# A helical minibinder against an Mth938-like protein

The starting design was a 71-residue minibinder of three helices, with no reliably defined position on its target, the Mth938-like domain-containing protein from Streptomyces subrutilus. All structures and effects on binding described here were computed, not measured at the bench.

Target sequence: MEVEGIAPGKDFVLYPGGGHAWDRAVHGTRHSPGIQPGDVRELLGRGIGVVVLGLGMQRRLHVAPTALELLREAGVRVHADETRAAVGIYPAVAAGPRPVGALFHSTC

Starting binder sequence: NRDERRYARLHDMALEIFELLRDDVRGAKRRAERLLRRARRFLRRSGSREARDALEMAEEALAIVEAKEAQ

Predicted complex (target, then binder):
């Protein structure tokens, strides 16, 4: 799959005005239980109101309940799907009123 | 893989629970209890890693919801 701004086989963190490579090893993020609170803390610090989560092309990456609660406590709306679908909705969400962040996992 | 698909469906329930928790704590708790029952059933039918992970996920989700309810 070819997606503008995302190279195949790479993981990304996106936020208003920028982004960088997402290193899932930093918080030991496995497919299960998935995305950790630490993975989302940078985005929360940037003041996002909505996050788009690309959970892999086969949707094998999940989101830990502790990360879901952290996002809920912060009032952040969550859109989670397989990565192609998640990337597809990202421009529309970014055009909306809430500052958008994203975590995209580009492989399984 | 059937176990992966079963886990994914249960994980979708967890996503729904945390959305519901934003404004309906009692409803979120009922769904978390249902999630736990389904995860236990999954484990009884399959000793897979996915089933064990589903149980841990369900237990954690319910614990979080109960902690919020007590506030």
């Amino acid at each position: 799959m070819e997606v503008e701004g995302i190279a195949p086989g790479k993981d990304f963190v996106l936020y208003p005005g920028g982004g960088h490579a997402w290193d899932r090893a930093v918080h030991g993020t496995r497919h299960s239980p998935g995305i950790q609170p630490g993975d989302v803390r940078e985005l929360l610090g940037r003041g996002i109101g909505v996050v788009v989560l690309g959970l892999g092309m086969q949707r094998r990456l999940h989101v830990a309940p502790t990360a879901l609660e952290l996002l809920r406590e912060a009032g952040v709306r969550v859109h989670a799907d397989e990565t192609r679908a998640a990337v597809g909705i990202y421009p529309a969400v970014a055009a909306g009123p809430r500052p958008v962040g994203a975590l995209f996992h580009s492989t399984c | 893989n059937r176990d992966e698909r079963r886990y994914a469906r249960l994980h979708d329930m967890a996503l729904e629970i945390f959305e519901l928790l934003r404004d309906d704590v009692r409803g979120a708790k009922r769904r978390a209890e249902r999630l736990l029952r389904r995860a236990r059933r999954f484990l009884r039918r399959s000793g897979s890693r996915e089933a064990r992970d589903a149980l841990e996920m369900a237990e954690e989700a319910l614990a979080i919801v109960e902690a919020k309810e007590a506030q």

Each variant was built from the best design so far, called the reference, and compared with it. Replacements always refer to the binder.

## Helix 1 and the adjoining helix 2

When R22M was applied, contact with the target was predicted to weaken. This helix 1 replacement exchanged a charged, hydrogen-bonding side chain for a flexible nonpolar one. Neither design could be placed with confidence, so there were no contacts to explain the difference.

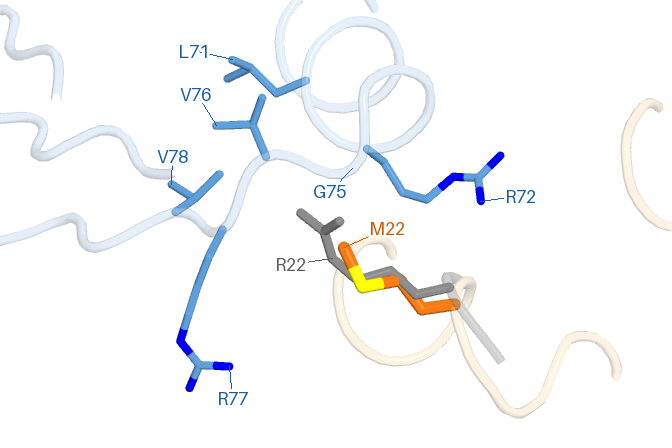
R22M near target R72, V76 and V78, with the old side chain gray, the new one orange and target residues blue. The close-ups each come from a single predicted structure, whose polar contacts are dashed; some don't hold up in repeat predictions, and the text doesn't count them.

The L15M/R26K variant showed poorer predicted binding. Both replacements were conservative, keeping a hydrophobic residue on helix 1 and a positive charge on helix 2. The binder still lacked a settled position, and neither replacement could be singled out as the cause.

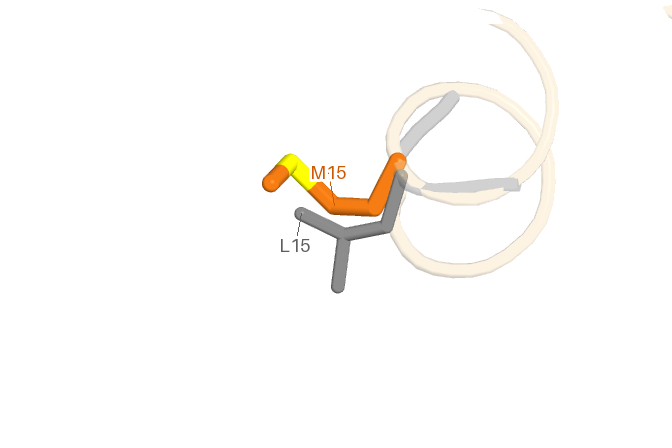
L15M, with no target residue close enough to be drawn.

## Along helix 3

The model suggested that E60S/E69A greatly enhanced recognition of the target. The binder now took up a defined pose, with helices 1 and 3 facing the target. Binder S60 rested against target P65, while binder A69 made no consistent contact. A small serine plausibly suited the proline ring better than a long, charged glutamate, although removing negative charge at either position could have contributed. Both replacements were carried forward in the new reference.

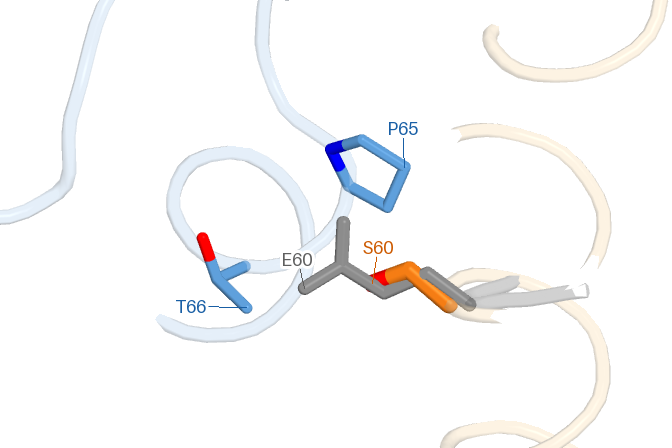
E60S beside target P65 and T66.

The K68M variant's predicted engagement with the target faded sharply. Binder K68 had sat close to target R72, an apparently unfavorable pairing of positive charges, yet with methionine the pose became uncertain. Target E69 and E73 lay on the same helix as R72, so the lysine may have suited this acidic neighborhood despite the arginine.

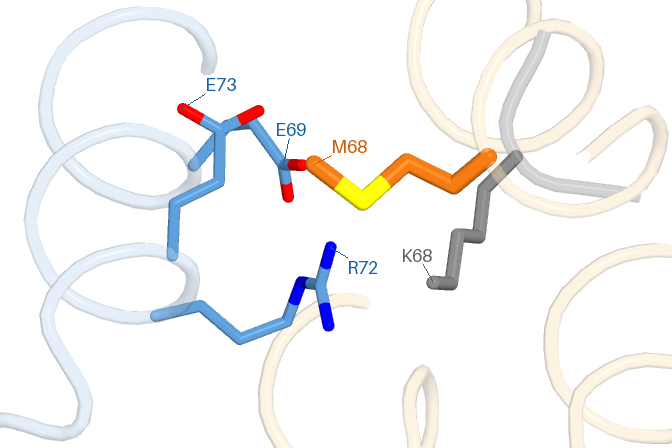
K68M with target E69, R72 and E73.

Checked in silico, L55E/E66F looked like a downgrade. Neither helix 3 position touched the target consistently before or after, but binder Y7 on helix 1 lost its packing against target S32. The effect was presumably indirect: exchanging a leucine for a charge, or a glutamate for an aromatic ring, might have disturbed the helical bundle.

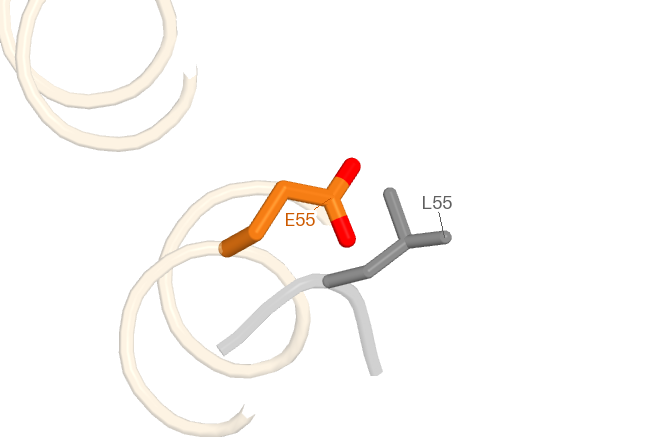
L55E, with no target residue near enough to be shown.

## The target-facing sides of helices 1 and 3

With A14E/L21Y applied, contact with the target was expected to weaken greatly. In the reference, binder A14 had just grazed target L68, and binder L21 had lain against target R72. The variant could no longer be placed reliably. A carboxylate beside a leucine and a bulky ring at position 21 were both plausible causes.

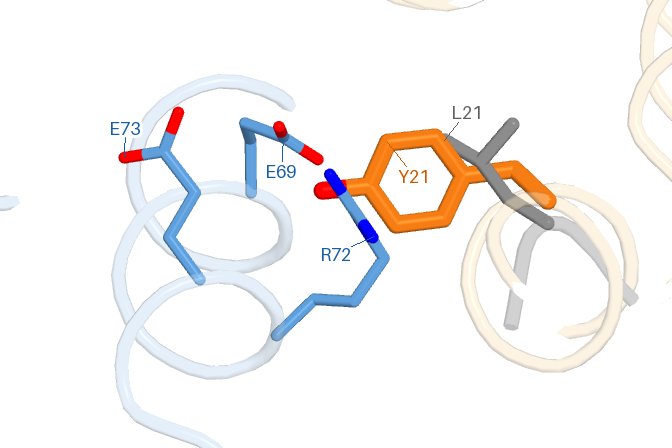
L21Y with target E69, R72 and E73.

The F18M variant showed much poorer predicted binding. Binder F18 had spanned P65, L68 and E69 on the target helix, and methionine left no dependable pose. Hydrophobicity alone seemed insufficient here; the broad, rigid ring probably covered this surface in a way that a narrow, flexible chain could not.

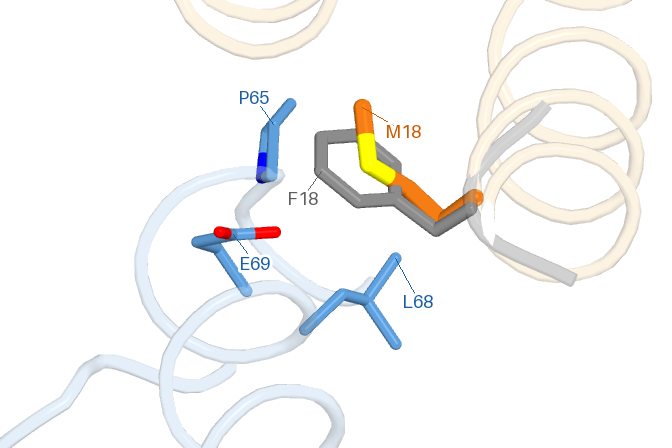
F18M beside target P65, L68 and E69.

The model suggested that H11T/L15S severely hindered recognition. Binder H11 had packed against target H62 and V63 and hydrogen-bonded to the V63 backbone, while binder L15 had met target L68. With two shorter, polar side chains, the binder's position became indeterminate. Lost reach at position 11, lost hydrophobic surface at position 15, or both could have been responsible.

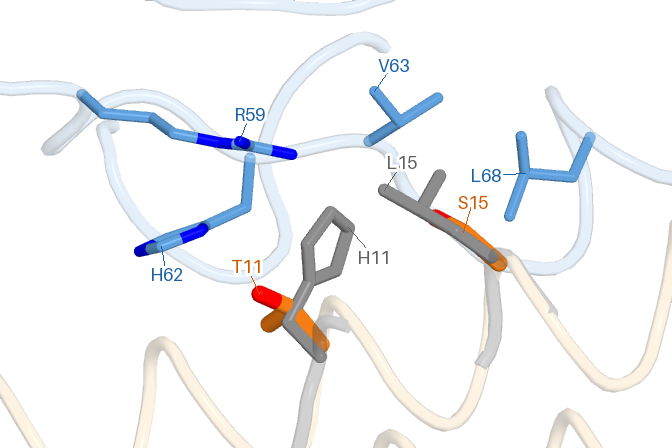
H11T/L15S with target R59, H62, V63 and L68.

The E19R variant's modelled engagement faded. Binder E19 had only brushed target V78, and arginine found no lasting partner. So marginal a contact hardly explained the result, although the charge reversal may have been unwelcome near binder R22 or target R77.

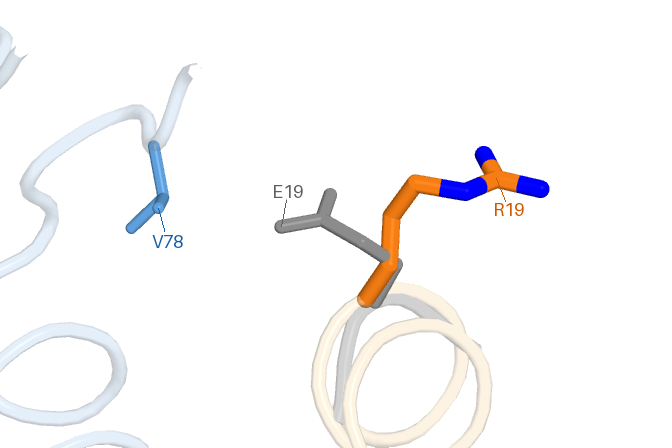
E19R beside target V78.

In silico, I64L looked like a major downgrade. On helix 3, binder I64 had fitted against target P65, T66 and E69, whereas the leucine variant had no well-defined pose. The two side chains share size and hydrophobicity but branch at different carbons, which pointed to a requirement for shape.

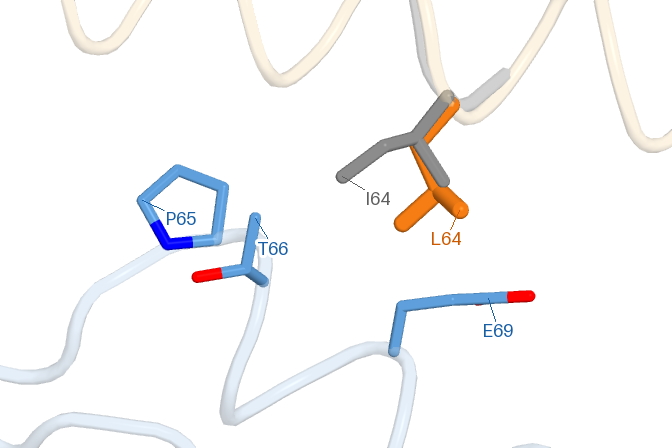
I64L with target P65, T66 and E69.

When H11W/S60E was applied, predicted contact weakened markedly. The pose became unreliable, leaving no clear counterpart to the contacts of binder H11 with target H62 and V63, or of binder S60 with target P65. Tryptophan may have crowded the target loop. Every design with glutamate at position 60 had also lacked a settled pose, but no variant isolated that residue's effect.

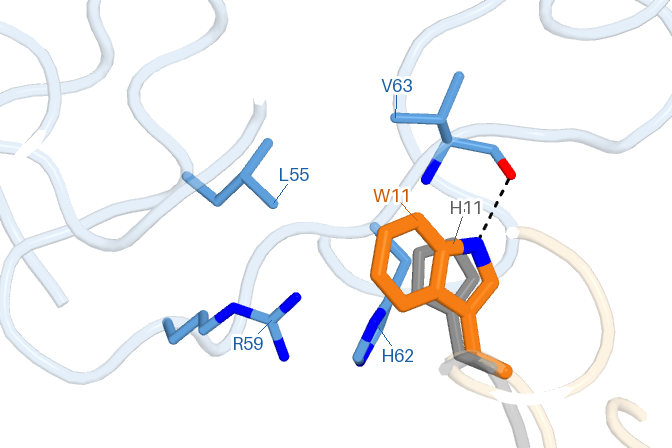
H11W among target L55, R59, H62 and V63.

The A8S/A61L variant showed far poorer computed binding. Binder A8 had made glancing contact with target H62, and serine turned this into a hydrogen bond. However, binder A61 had sat snugly on target P65, which leucine only skimmed. Binder R22 also lost its packing against target R72 and its hydrogen bond to the target V76 backbone, and binder I64 lost its packing against target T66. The larger leucine may have wedged the surfaces apart; whatever the cause, the new hydrogen bond did not compensate.

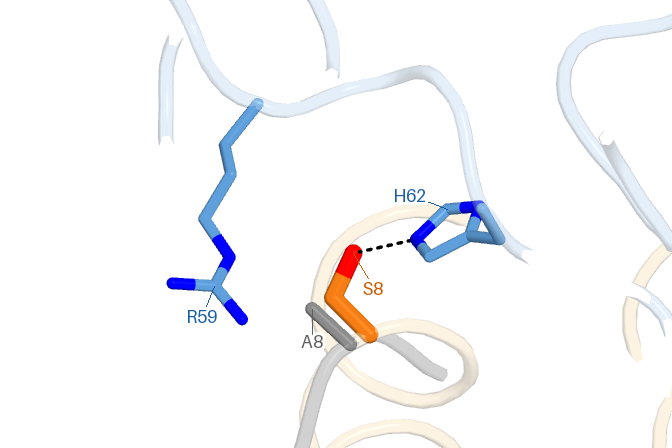
A8S beside target R59 and H62.

The model suggested that K68Y strongly hindered recognition. As with methionine, removing the lysine near target R72 left the binder without a trustworthy pose. Two quite different neutral side chains had now fared alike, implying that the positive charge was useful here.

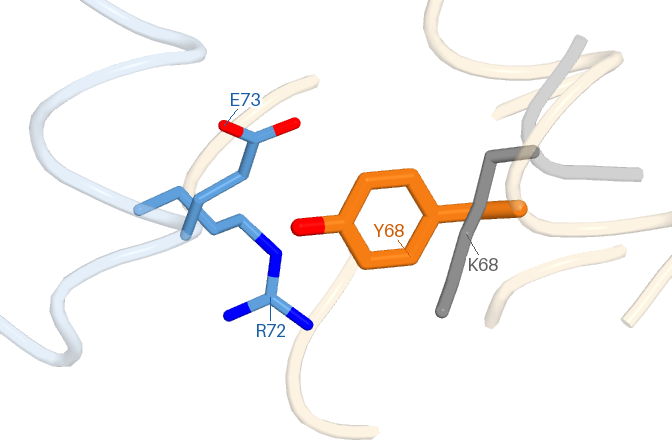
K68Y beside target R72 and E73.

## Helix 1 across the target's loops and strand

The L15M variant's predicted engagement intensified, and it became the reference. Methionine packed against target L68 just as leucine had, so the contacts offered no obvious explanation, though a longer, unbranched chain may have settled more comfortably. The same replacement had fared poorly alongside R26K, but in a binder that had no defined pose, so that earlier result said little about methionine itself.

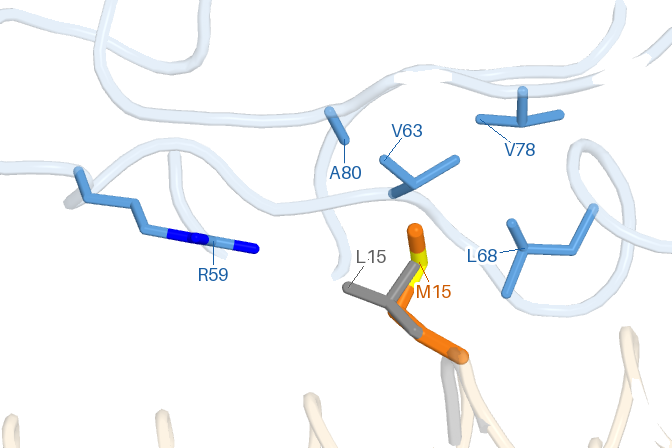
L15M among target R59, V63, L68, V78 and A80.

Checked computationally, Y7R looked like a large upgrade and was carried forward. Binder Y7 had packed against target S32 and H62, whereas arginine kept only S32. Nearby contacts rearranged: binder H11 gave up its packing and backbone hydrogen bond with target V63, instead hydrogen-bonding to target S32 and resting on target P33. Binder D53 lost its own hydrogen bond to that serine, and binder M15 reached target A80. The benefit therefore seemed to come from letting helix 1 reseat, since the arginine gained no partner itself.

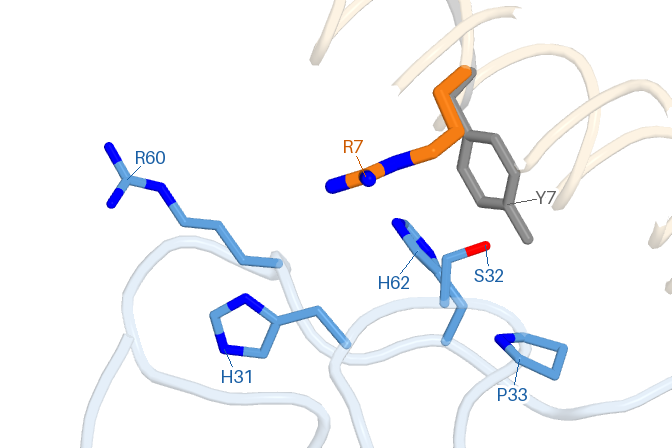
Y7R with target H31, S32, P33, R60 and H62.

When E19Q/L21M was applied, contact was predicted to weaken substantially. The binder shifted, and position 19 exchanged its faint contact with target V78 for equally faint ones with target G17, G18 and G19. Binder M21 did not retain leucine's packing against target R72, and binder K68 lost the salt bridges it had made in the reference with target E69 and E73. Either replacement could have prompted the shift, and neither was kept.

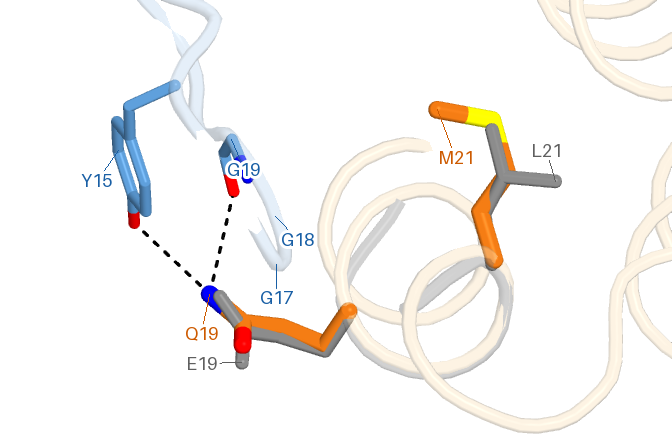
E19Q/L21M with target Y15, G17, G18 and G19, the old binder superimposed on the new pose.

## The interface as a whole

The best design was Y7R/L15M/E60S/E69A, which had a confidently modelled interface and far better predicted binding than the start.

Final binder sequence: NRDERRRARLHDMAMEIFELLRDDVRGAKRRAERLLRRARRFLRRSGSREARDALEMAESALAIVEAKAAQ

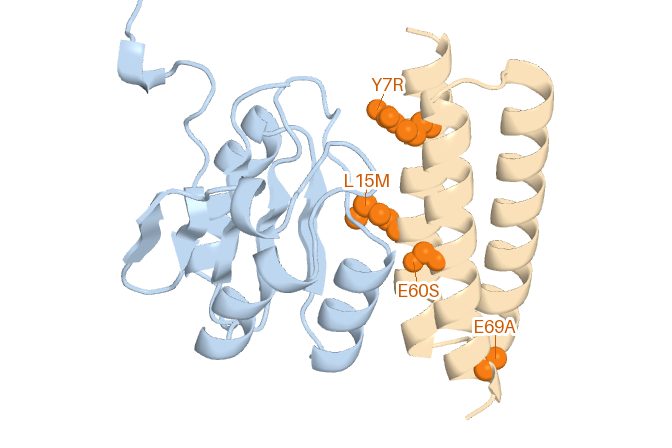
The final complex, with the target pale blue, the binder pale orange and the side chains of Y7R/L15M/E60S/E69A as orange spheres.

The predictions favored a closely fitted, largely nonpolar surface over the target helix bearing P65 and L68. On the binder, this meant an aromatic F18, a beta-branched I64, and M57 with the small S60 and A61 around the proline. Flexible binder M15 spanned target L68 and A80, while binder L21 and R22 lay against target R72, with R22 also hydrogen-bonding to the target V76 backbone.

Around that center, the favored design placed polar and charged partners. Binder R7 and H11 met the target loop at S32, binder E4 and D12 formed salt bridges with target R60 and R59 respectively, and binder K68 paired with target E69 and E73.

Single replacements argued against methionine at binder position 18, arginine at 19, leucine at 64 and neutral side chains at 68, and against methionine at 22, although only in the starting design. Paired replacements suggested, less certainly, avoiding glutamate at 14 or 60, serine at 15, extra bulk at 61, and departures from binder H11 or L21.